Antibody Fv substitutions against a TMhelix containing protein

The target is a TMhelix containing protein from unclassified Caudoviricetes, possibly a single domain of it.

Target sequence: MRTLVFITLLLNLTFQPHVVASTLTEDCKVRAETAKVLKMAYDKGLPKSQFLLVYQGSDEWNRSVRDIIHAIYRGDTDNVTASQLYDAVYSICLN

Starting Fv, with its heavy (H:) and light (L:) chains each numbered sequentially: VH: QVQLKESGPGILQPSQTLSLTCSFSGFSLTSEDVVVSWIRQPSGKGLEWLAHIFGNDDKYYNPSLKSRLKISKDTSNNQVFLKITSVDTADTATYYCVQESKNYWGQGTSVTVSS VL: DIVLTQSPGSLAVSLGQRATISCRASESVNEIRGSILHWYQQKPGQPPKLLIYRISNRASGIPDRFSGSGSRTDFTLTINPVEADDVATYYCQQVSLSTITFGAGTKLEIK

Structure prediction before any mutation:
């Protein structure tokens, strides 16, 4: 609970809900898993710019993923695991 | 408004170095969030990615061509450059520069390597 | 590298009918693992134009008669109904951490 609140405040994440309720859990799982994979790659020392290439575009999805990339690479998640980041992103997305 | 325009030699001989310039406006290549790419297309054929450069000067190349490619930029003059060394007839194509984040393409510049 | 195989190479469709273009990837395209698939339209003498990003999302200004679907290795672009303005070559594109690759293209004609 406190770790989730801390991650949420540090990342300053906001999501714009615009999906139908029947697909919300699936969309939030994709977002949370994307964040987990990015965190694992960061922990292995992979360069930021390769991920920024994958998520080019001005749509909400690409902007939100780039926001996560920036937060991870500036060190905002250095005190949490990839699994804890998954849980935080999933919780923010559902709410 | 985003615009990109490619320029190059038109025709060159095998073994020479192909030098291409992308001149752009409507955006700055200064942020790591902004990327310009080079993509080519032989006549009547498909598209092949060559390289891209980010505003923070990070550079990436197509692995099959990496030894022959050099990408660079001049941020103050809004230009990106691509050099391809040791050209041959397989390098004959239309060359495009692309601003990836908003998917703007230049009109392309035709390059012929005559044998 | 992920190889994209498009089929058919060319397609002739009557006005008002459905066109279906296939793109098969040699490896699973998985956004969670940092790879994603897009579709482009290219008319003669013009640069390619983004149609569909992230498998199924229409780019700005693209009419809803264009749709994309698929997962893992099998992806489909559907044009329904086909209009005269749709005469073009269509490319799938994969973007991953290490490479950008394109399919060989599918040429759409009106019969």
């Amino acid at each position: 609970m406190r770790t989730l609140v801390f991650i949420t405040l540090l990342l300053n994440l906001t999501f714009q809900p615009h999906v139908v309720a029947s697909t919300l859990t699936e969309d939030c799982k994709v977002r949370a898993e994307t964040a987990k994979v990015l965190k694992m790659a960061y922990d292995k020392g992979l360069p930021k710019s390769q991920f920024l290439l994958v998520y080019q575009g001005s749509d909400e999805w690409n902007r939100s993923v780039r926001d996560i990339i920036h937060a991870i690479y500036r060190g905002d998640t250095d005190n949490v695991t990839a699994s804890q980041l998954y849980d935080a992103v999933y919780s923010i997305c559902l709410n | 408004q985003v615009q990109l325009k490619e320029s190059g030699p038109g025709i060159l001989q095998p073994s020479q170095t192909l030098s291409l310039t992308c001149s752009f406006s409507g955006f700055s290549l200064t942020s790591e969030d902004v990327v310009v790419s080079w993509i080519r297309q032989p006549s009547g054929k498909g598209l092949e990615w060559l390289a891209h450069i980010f505003g923070n000067d990070d550079k990436y190349y197509n692995p099959s061509l990496k030894s022959r490619l050099k990408i660079s930029k001049d941020t103050s003059n809004n230009q990106v450059f691509l050099k391809i060394t040791s050209v041959d007839t397989a390098d004959t194509a239309t060359y495009y520069c692309v601003q990836e984040s908003k998917n703007y393409w230049g009109q392309g510049t035709s390059v012929t390597v005559s044998s | 590298d992920i190889v994209l195989t498009q089929s058919p190479g060319s397609l002739a469709v009557s006005l008002g009918q459905r066109a279906t273009i296939s793109c098969r990837a040699s490896e699973s395209v998985n956004e969670i693992r940092g790879s994603i698939l897009h579709w482009y339209q290219q008319k003669p003498g013009q640069p390619p134009k983004l149609l569909i990003y992230r498998i199924s999302n229409r780019a700005s200004g693209i009419p809803d008669r264009f749709s994309g679907s698929g997962s893992r290795t099998d992806f489909t672009l559907t044009i329904n109904p086909v209009e005269a303005d749709d005469v073009a070559t269509y490319y799938c594109q994969q973007v991953s951490l290490s490479t950008i690759t394109f399919g060989a293209g599918t040429k759409l004609e009106i019969k």

All structures and binding outcomes here come from computational prediction, not from measurement.

Introduced into the starting Fv, our initial reference, H:Phe54Leu lowers the predicted affinity. It replaces an aromatic ring in CDR-H2 with a smaller, branched side chain. Neither version settles into a reliable position on the target, so contacts cannot explain the drop. The reference stays as it is.

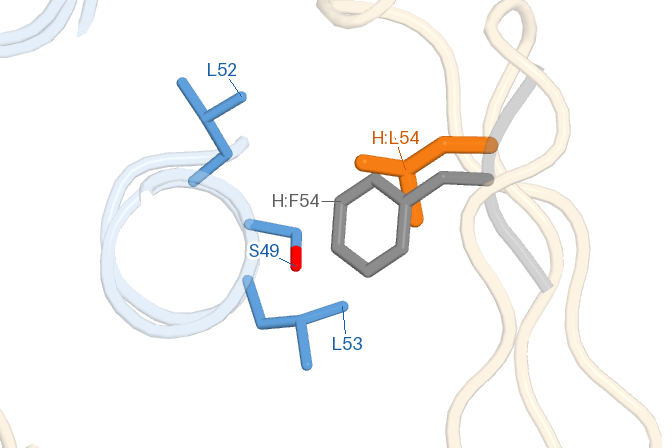
H:Phe54Leu with target Ser49, Leu52 and Leu53, showing the old side chain in gray, the new one in orange and target residues in blue. Dashes in these pictures mark polar contacts in a single prediction; some don't hold up in repeat predictions, and the text doesn't count them.

Let's talk about L:Ile32Leu, which is predicted to hurt binding. This CDR-L1 substitution keeps the size and hydrophobicity of the side chain and only moves its branch point. Placement on the target is uncertain before and after, leaving the cause unknown, and isoleucine stays.

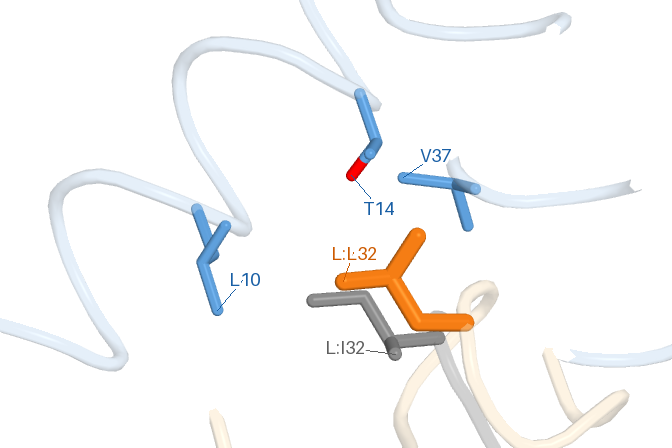
L:Ile32Leu with target Leu10, Thr14 and Val37, the old binder overlaid on the new pose.

The H:Phe54Leu/H:Glu100Gln candidate is expected to bind more weakly than the reference. It combines the smaller CDR-H2 side chain with removal of a negative charge in CDR-H3. There is still no dependable interface to inspect, and all we learn is that glutamine does not rescue the leucine variant in this background.

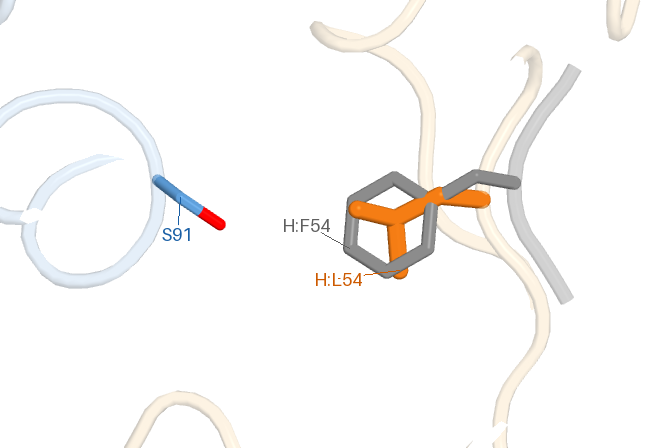
H:Phe54Leu with target Ser91, the old binder overlaid on the new pose.

With L:Ile100Pro in the binder, predicted affinity is conserved. Proline restricts the CDR-L3 backbone and removes an amide hydrogen, but here it makes no consistent contact with the target. The reference offers no reliable pose for comparison, and the substitution is not kept.

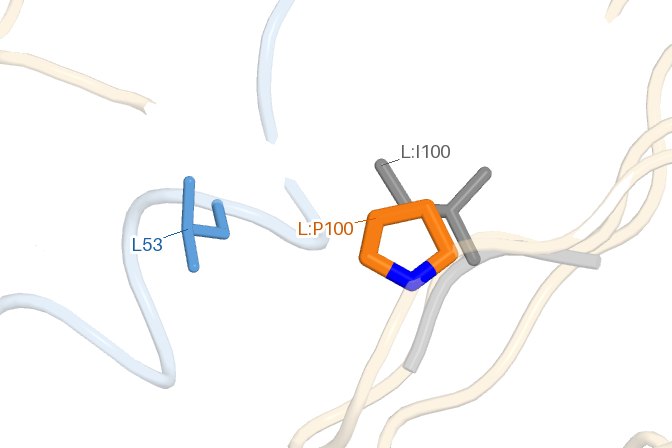
L:Ile100Pro with target Leu53.

Now take H:Lys102Glu, which helps modelled binding. The lysine version has no trustworthy placement, whereas the candidate can be positioned on the target, with its CDR-H3 glutamate just brushing target Ser58. So light a contact hardly explains the gain. Charge may matter, since this stretch of the target also carries Arg63 and Arg66, which should suit an acid better than a lysine. This candidate becomes the reference.

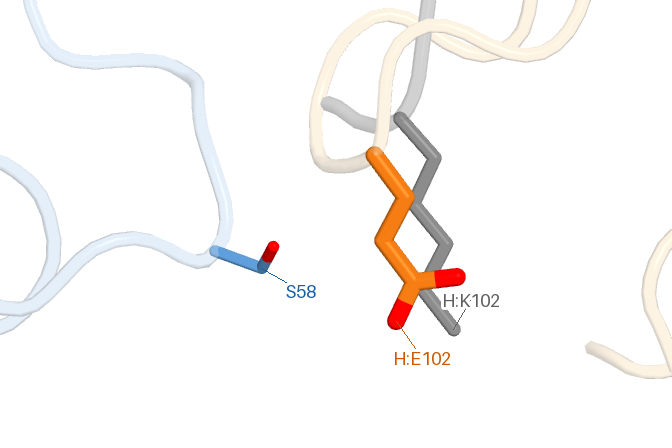
H:Lys102Glu with target Ser58.

For H:Asp58Leu, the prediction is weaker binding than the reference. The CDR-H2 aspartate rests against target Ser49 and hydrogen bonds to it, while with leucine the Fv no longer has a well-defined position. A leucine side chain cannot accept a hydrogen bond, so the candidate plausibly loses a polar anchor. Aspartate is retained.

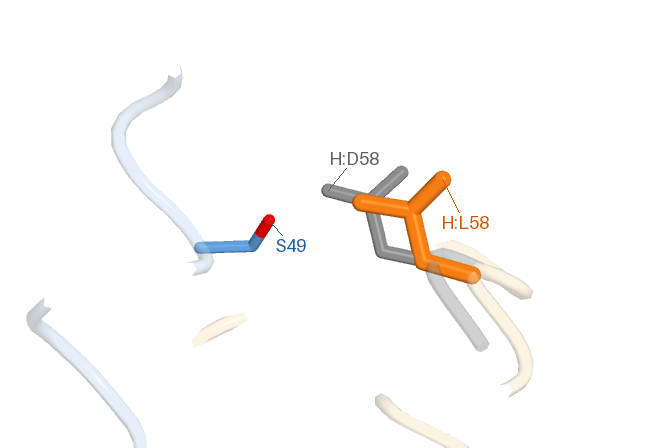
H:Asp58Leu with target Ser49.

Introduced together, L:Ser96Thr/L:Ser98Asp compromise the computed affinity. Both CDR-L3 serines sit lightly on the target, L:Ser96 by Leu53 and Val54, and L:Ser98 by Gln50 and Leu53. After the change the pose becomes uncertain. Extra bulk or charge beside this partly hydrophobic patch may be unwelcome, but neither substitution can be blamed individually, and both are dropped.

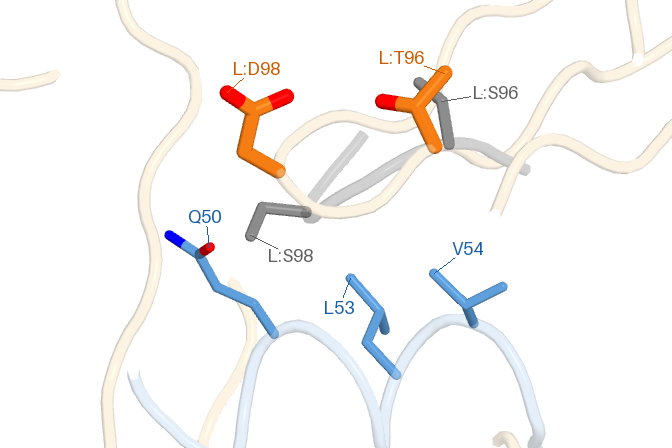
L:Ser96Thr/L:Ser98Asp with target Gln50, Leu53 and Val54.

Consider H:His52Phe, which leaves predicted binding about the same. Histidine in CDR-H2 lies against target Leu53, and phenylalanine does likewise. This suggests that either ring supplies the needed surface and that the histidine nitrogens add little. The reference keeps histidine.

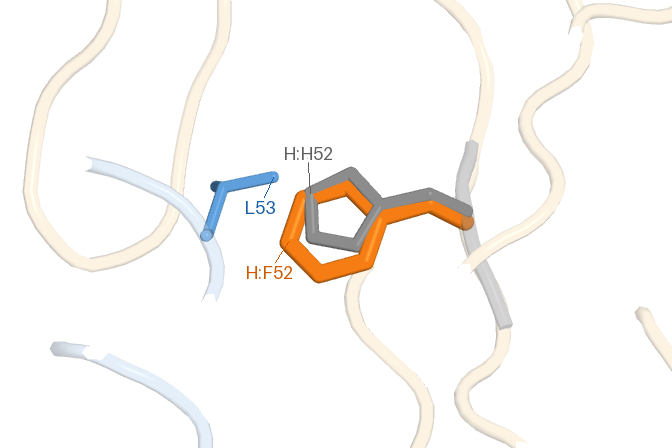
H:His52Phe with target Leu53.

Made on the reference carrying H:Glu102, H:Phe54Leu is expected to strengthen binding. Phenylalanine contacts target Ser49, Leu52 and Leu53, while leucine keeps only Ser49, and the Fv shifts. H:Glu32 gives up a hydrogen bond to target His70 but gains a salt bridge with Arg74 and a backbone hydrogen bond to Lys48. H:Val35 moves from target Gln56 to Leu52, and H:Asp33 loses its backbone hydrogen bond to target Gln56.

The benefit probably comes from this reseating, since leucine itself touches less. The same substitution is unfavorable in the starting Fv, so its value apparently depends on the charge reversal at H:102. The candidate is our new reference.

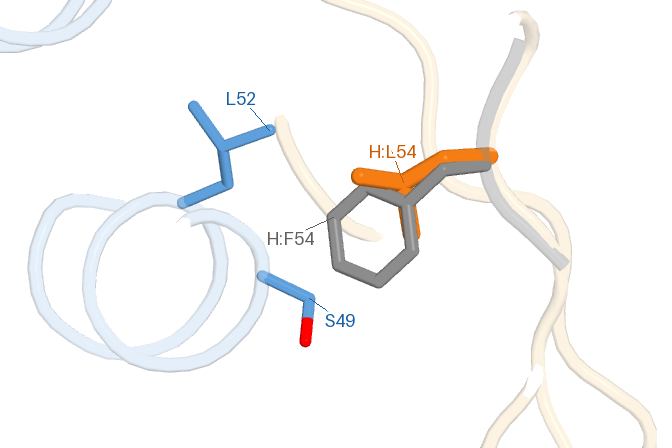
H:Phe54Leu with target Ser49 and Leu52, the old binder overlaid on the new pose.

Putting L:Ser96Asp into the binder improves the predicted affinity. Serine and aspartate both only graze target Gln50, so the local contacts do not account for it. Elsewhere, framework residue L:Tyr53 gains a hydrogen bond to target Asn62, which hints at an indirect effect on how the light chain sits. The aspartate is carried forward.

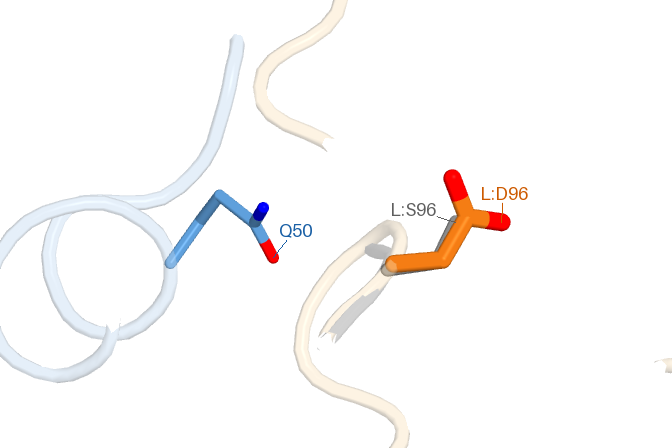
L:Ser96Asp with target Gln50, the old binder overlaid on the new pose.

Let's look at H:Glu100Gln/L:Gly34Glu, a pair predicted to help binding. At H:100, glutamine preserves the packing against target Leu53 and adds a hydrogen bond to Gln56. An amide can both donate and accept, which may suit that partner better than a carboxylate does. In CDR-L1, the glycine's backbone hydrogen bond to target Gln50 disappears, and the glutamate finds no lasting partner.

Further away, H:Glu102 now packs against target Arg63, L:His38 meets target Gln56, and L:Arg54 hydrogen bonds to the backbone of target Val54. The contact of H:His52 with target Ser49 is lost, as is the hydrogen bond from L:Tyr53 to target Asn62. Neither substitution is tested alone, so the credit belongs to the pair, and both enter the reference.

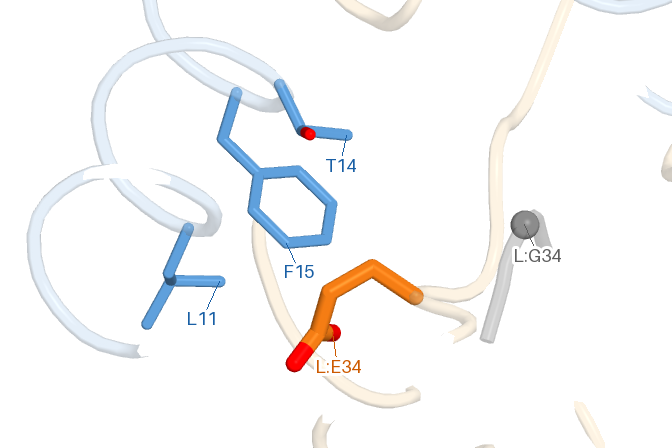
L:Gly34Glu with target Leu11, Thr14 and Phe15, the old binder overlaid on the new pose.

The L:Tyr53Gln candidate is expected to bind on par with the reference. The tyrosine leans on target Asn62, whereas glutamine hydrogen bonds to Asn62 and to the backbone of Gln56. L:Ser98 gains packing with target Ser49, but H:Glu102 loses its packing with target Arg63, as does L:His38 with target Gln56. The gains and losses seem to cancel, and tyrosine stays.

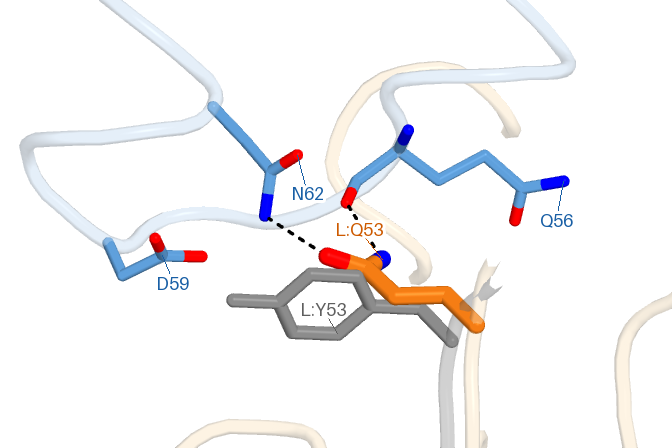
L:Tyr53Gln with target Gln56, Asp59 and Asn62.

Introduced into CDR-H3, H:Tyr104Phe conserves the modelled affinity. Tyrosine skims target Ser58 and Arg63, and without its hydroxyl the ring skims only Ser58. Packing is also lost between H:Glu102 and target Arg63 and between L:Arg54 and target Trp61, at no evident cost. The hydroxyl looks dispensable, but the reference is unchanged.

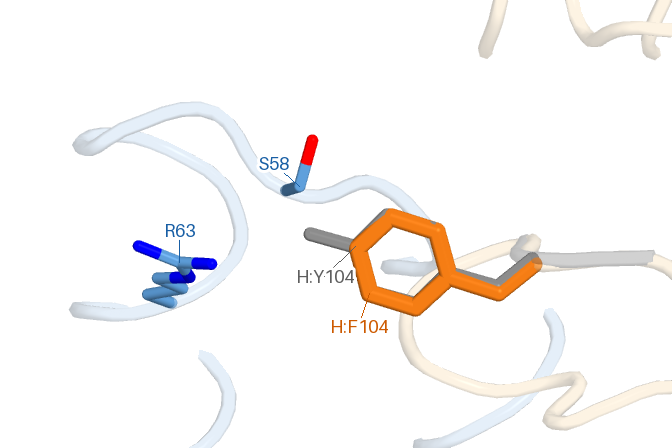
H:Tyr104Phe with target Ser58 and Arg63.

Next is L:Ile32Arg/L:Ser56Asp, which makes little difference to predicted binding. Isoleucine lies against target Lys44, while arginine holds no stable contact, and L:Val95 loses its backbone hydrogen bond to target Gln50. Position L:56 in CDR-L2 has no regular partner as either serine or aspartate. The Lys44 contact seems to contribute little, and neither substitution is adopted.

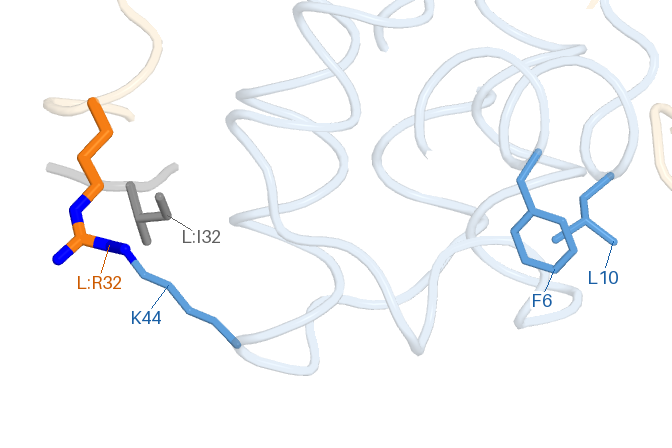
L:Ile32Arg with target Phe6, Leu10 and Lys44.

The H:Ser101Arg candidate is predicted to bind far more weakly than the reference. This CDR-H3 serine nestles against target Arg66 and uses its backbone to hydrogen bond with both Arg66 and the backbone of Gly57. Arginine keeps the Gly57 bond and the packing, but brings its positive charge close to Arg66.

The Fv shifts, and although H:Val35 picks up target Leu53, H:Asp33 loses its packing with target His70, and H:Glu102 with target Ser58 and Arg63. Charge repulsion, perhaps worsened by bulk, is the likely cause. Serine stays.

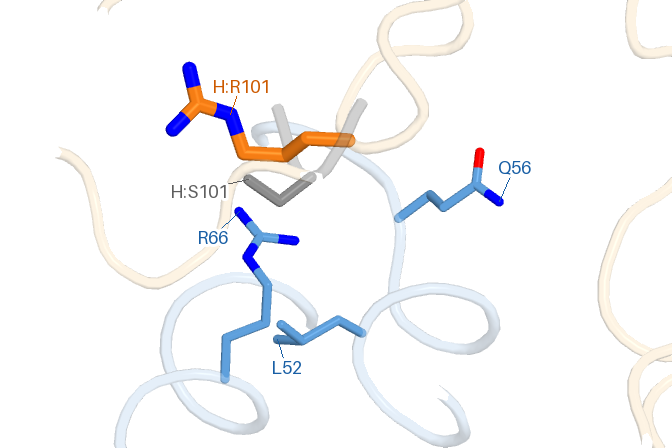
H:Ser101Arg with target Leu52, Gln56 and Arg66.

With L:Asn57Tyr/L:Leu97Pro in place, the computed affinity falls. At L:57 in CDR-L2, a faint contact with target His18 becomes a faint one with Val19. In CDR-L3, the leucine's backbone hydrogen bond to target Gln50 gives way to simple packing, which fits proline's lack of an amide hydrogen.

L:Arg54 also loses its hydrogen bonds to target Val54 and Asn62, and L:His38 its packing with target Gln56. New packing of H:Val35 on target Leu53 and H:Gln100 on target Gln56 apparently does not compensate. Proline is the more natural suspect, but the pair is never separated, and both are discarded.

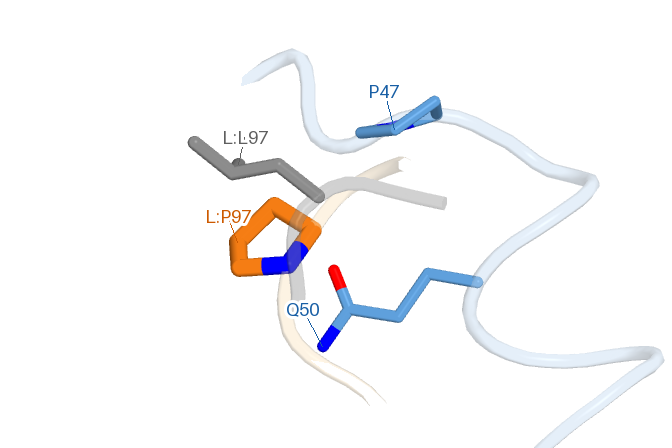
L:Leu97Pro with target Pro47 and Gln50.

Let's turn to L:Ile32Thr, which leaves modelled binding essentially unchanged. The smaller, more polar threonine lets go of target Lys44, and the backbone hydrogen bond between L:Val95 and target Gln50 disappears again. As in the candidate with arginine here, these contacts appear expendable. Isoleucine remains in the reference.

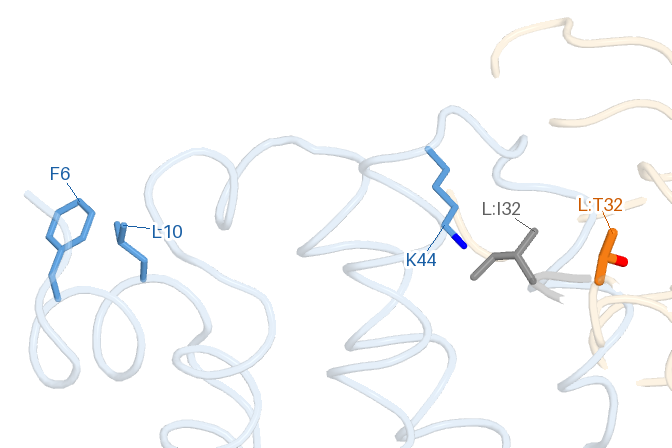
L:Ile32Thr with target Phe6, Leu10 and Lys44.

The L:Ile32Tyr/L:Ile100Trp candidate is expected to show much weaker binding than the reference. Where L:Ile32 reaches only target Lys44, tyrosine spreads over Val37, Ala41, Lys44, Leu46 and Phe51 and hydrogen bonds to Lys44. At L:100, however, isoleucine's packing against target Leu53 is lost, and tryptophan finds no steady replacement.

The Fv moves as well. H:Glu32 gains packing with target Lys48 and Leu52 but loses its Arg74 salt bridge, H:Asp33 trades packing with target Arg66 for a backbone hydrogen bond to Gln56, and H:Val35 leaves target Leu52. Either large ring could be responsible. A residue can gain contacts while the design as a whole fares worse, and the pair is rejected.

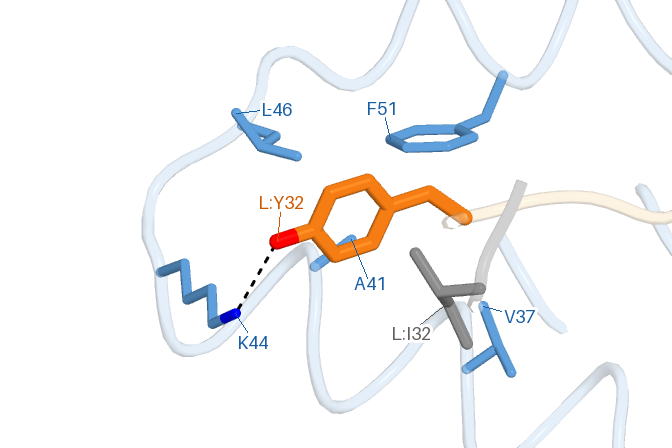
L:Ile32Tyr with target Val37, Ala41, Lys44, Leu46 and Phe51, the old binder overlaid on the new pose.

The best design overall is H:Phe54Leu/H:Glu100Gln/H:Lys102Glu/L:Gly34Glu/L:Ser96Asp. It has a confidently modelled interface and is predicted to bind far better than the starting Fv.

Final sequence: VH: QVQLKESGPGILQPSQTLSLTCSFSGFSLTSEDVVVSWIRQPSGKGLEWLAHILGNDDKYYNPSLKSRLKISKDTSNNQVFLKITSVDTADTATYYCVQQSENYWGQGTSVTVSS VL: DIVLTQSPGSLAVSLGQRATISCRASESVNEIRESILHWYQQKPGQPPKLLIYRISNRASGIPDRFSGSGSRTDFTLTINPVEADDVATYYCQQVDLSTITFGAGTKLEIK

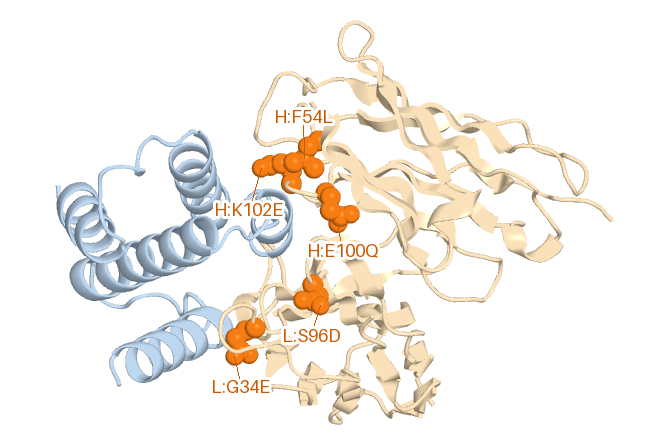
The whole final complex, with the target in pale blue, the binder in pale orange and side chains that differ from the start as orange spheres.

Against this target, the predictions favor acidic heavy chain residues facing the basic helical surface. H:Glu32 forms salt bridges with target Lys48 and Arg74, H:Asp33 with target Arg66, and H:Glu102 with target Arg63 and Arg66. Beside them, a small neutral residue such as H:Ser101 lets CDR-H3 lie against target Gly57 and Arg66. Target Gln56 is best served by hydrogen bonding partners, supplied here by H:Gln100, H:Asn103, L:Tyr40 and L:Gln93.

The modelled interface covers the hydrophobic run of target Leu52, Leu53 and Val54 largely with moderately sized side chains, including H:Val35, L:Val95, L:Ile100 and L:Ile36. L:His38 and L:Arg54 hydrogen bond to the backbone of that run, while the CDR-L3 backbone engages target Gln50. Leucine is favored at H:54 once H:Glu102 is present, and aspartate at L:96 helps for reasons that remain unclear. H:52, H:104, L:32 and L:53 each tolerate some change without a predicted gain.

The predictions argue against positive charge at H:101 or H:102 and against replacing the polar H:Asp58 with a hydrophobe. More tentatively, because the evidence comes from paired substitutions, they disfavor proline at L:97, threonine at L:96 with aspartate at L:98, and large aromatics at L:32 and L:100 together.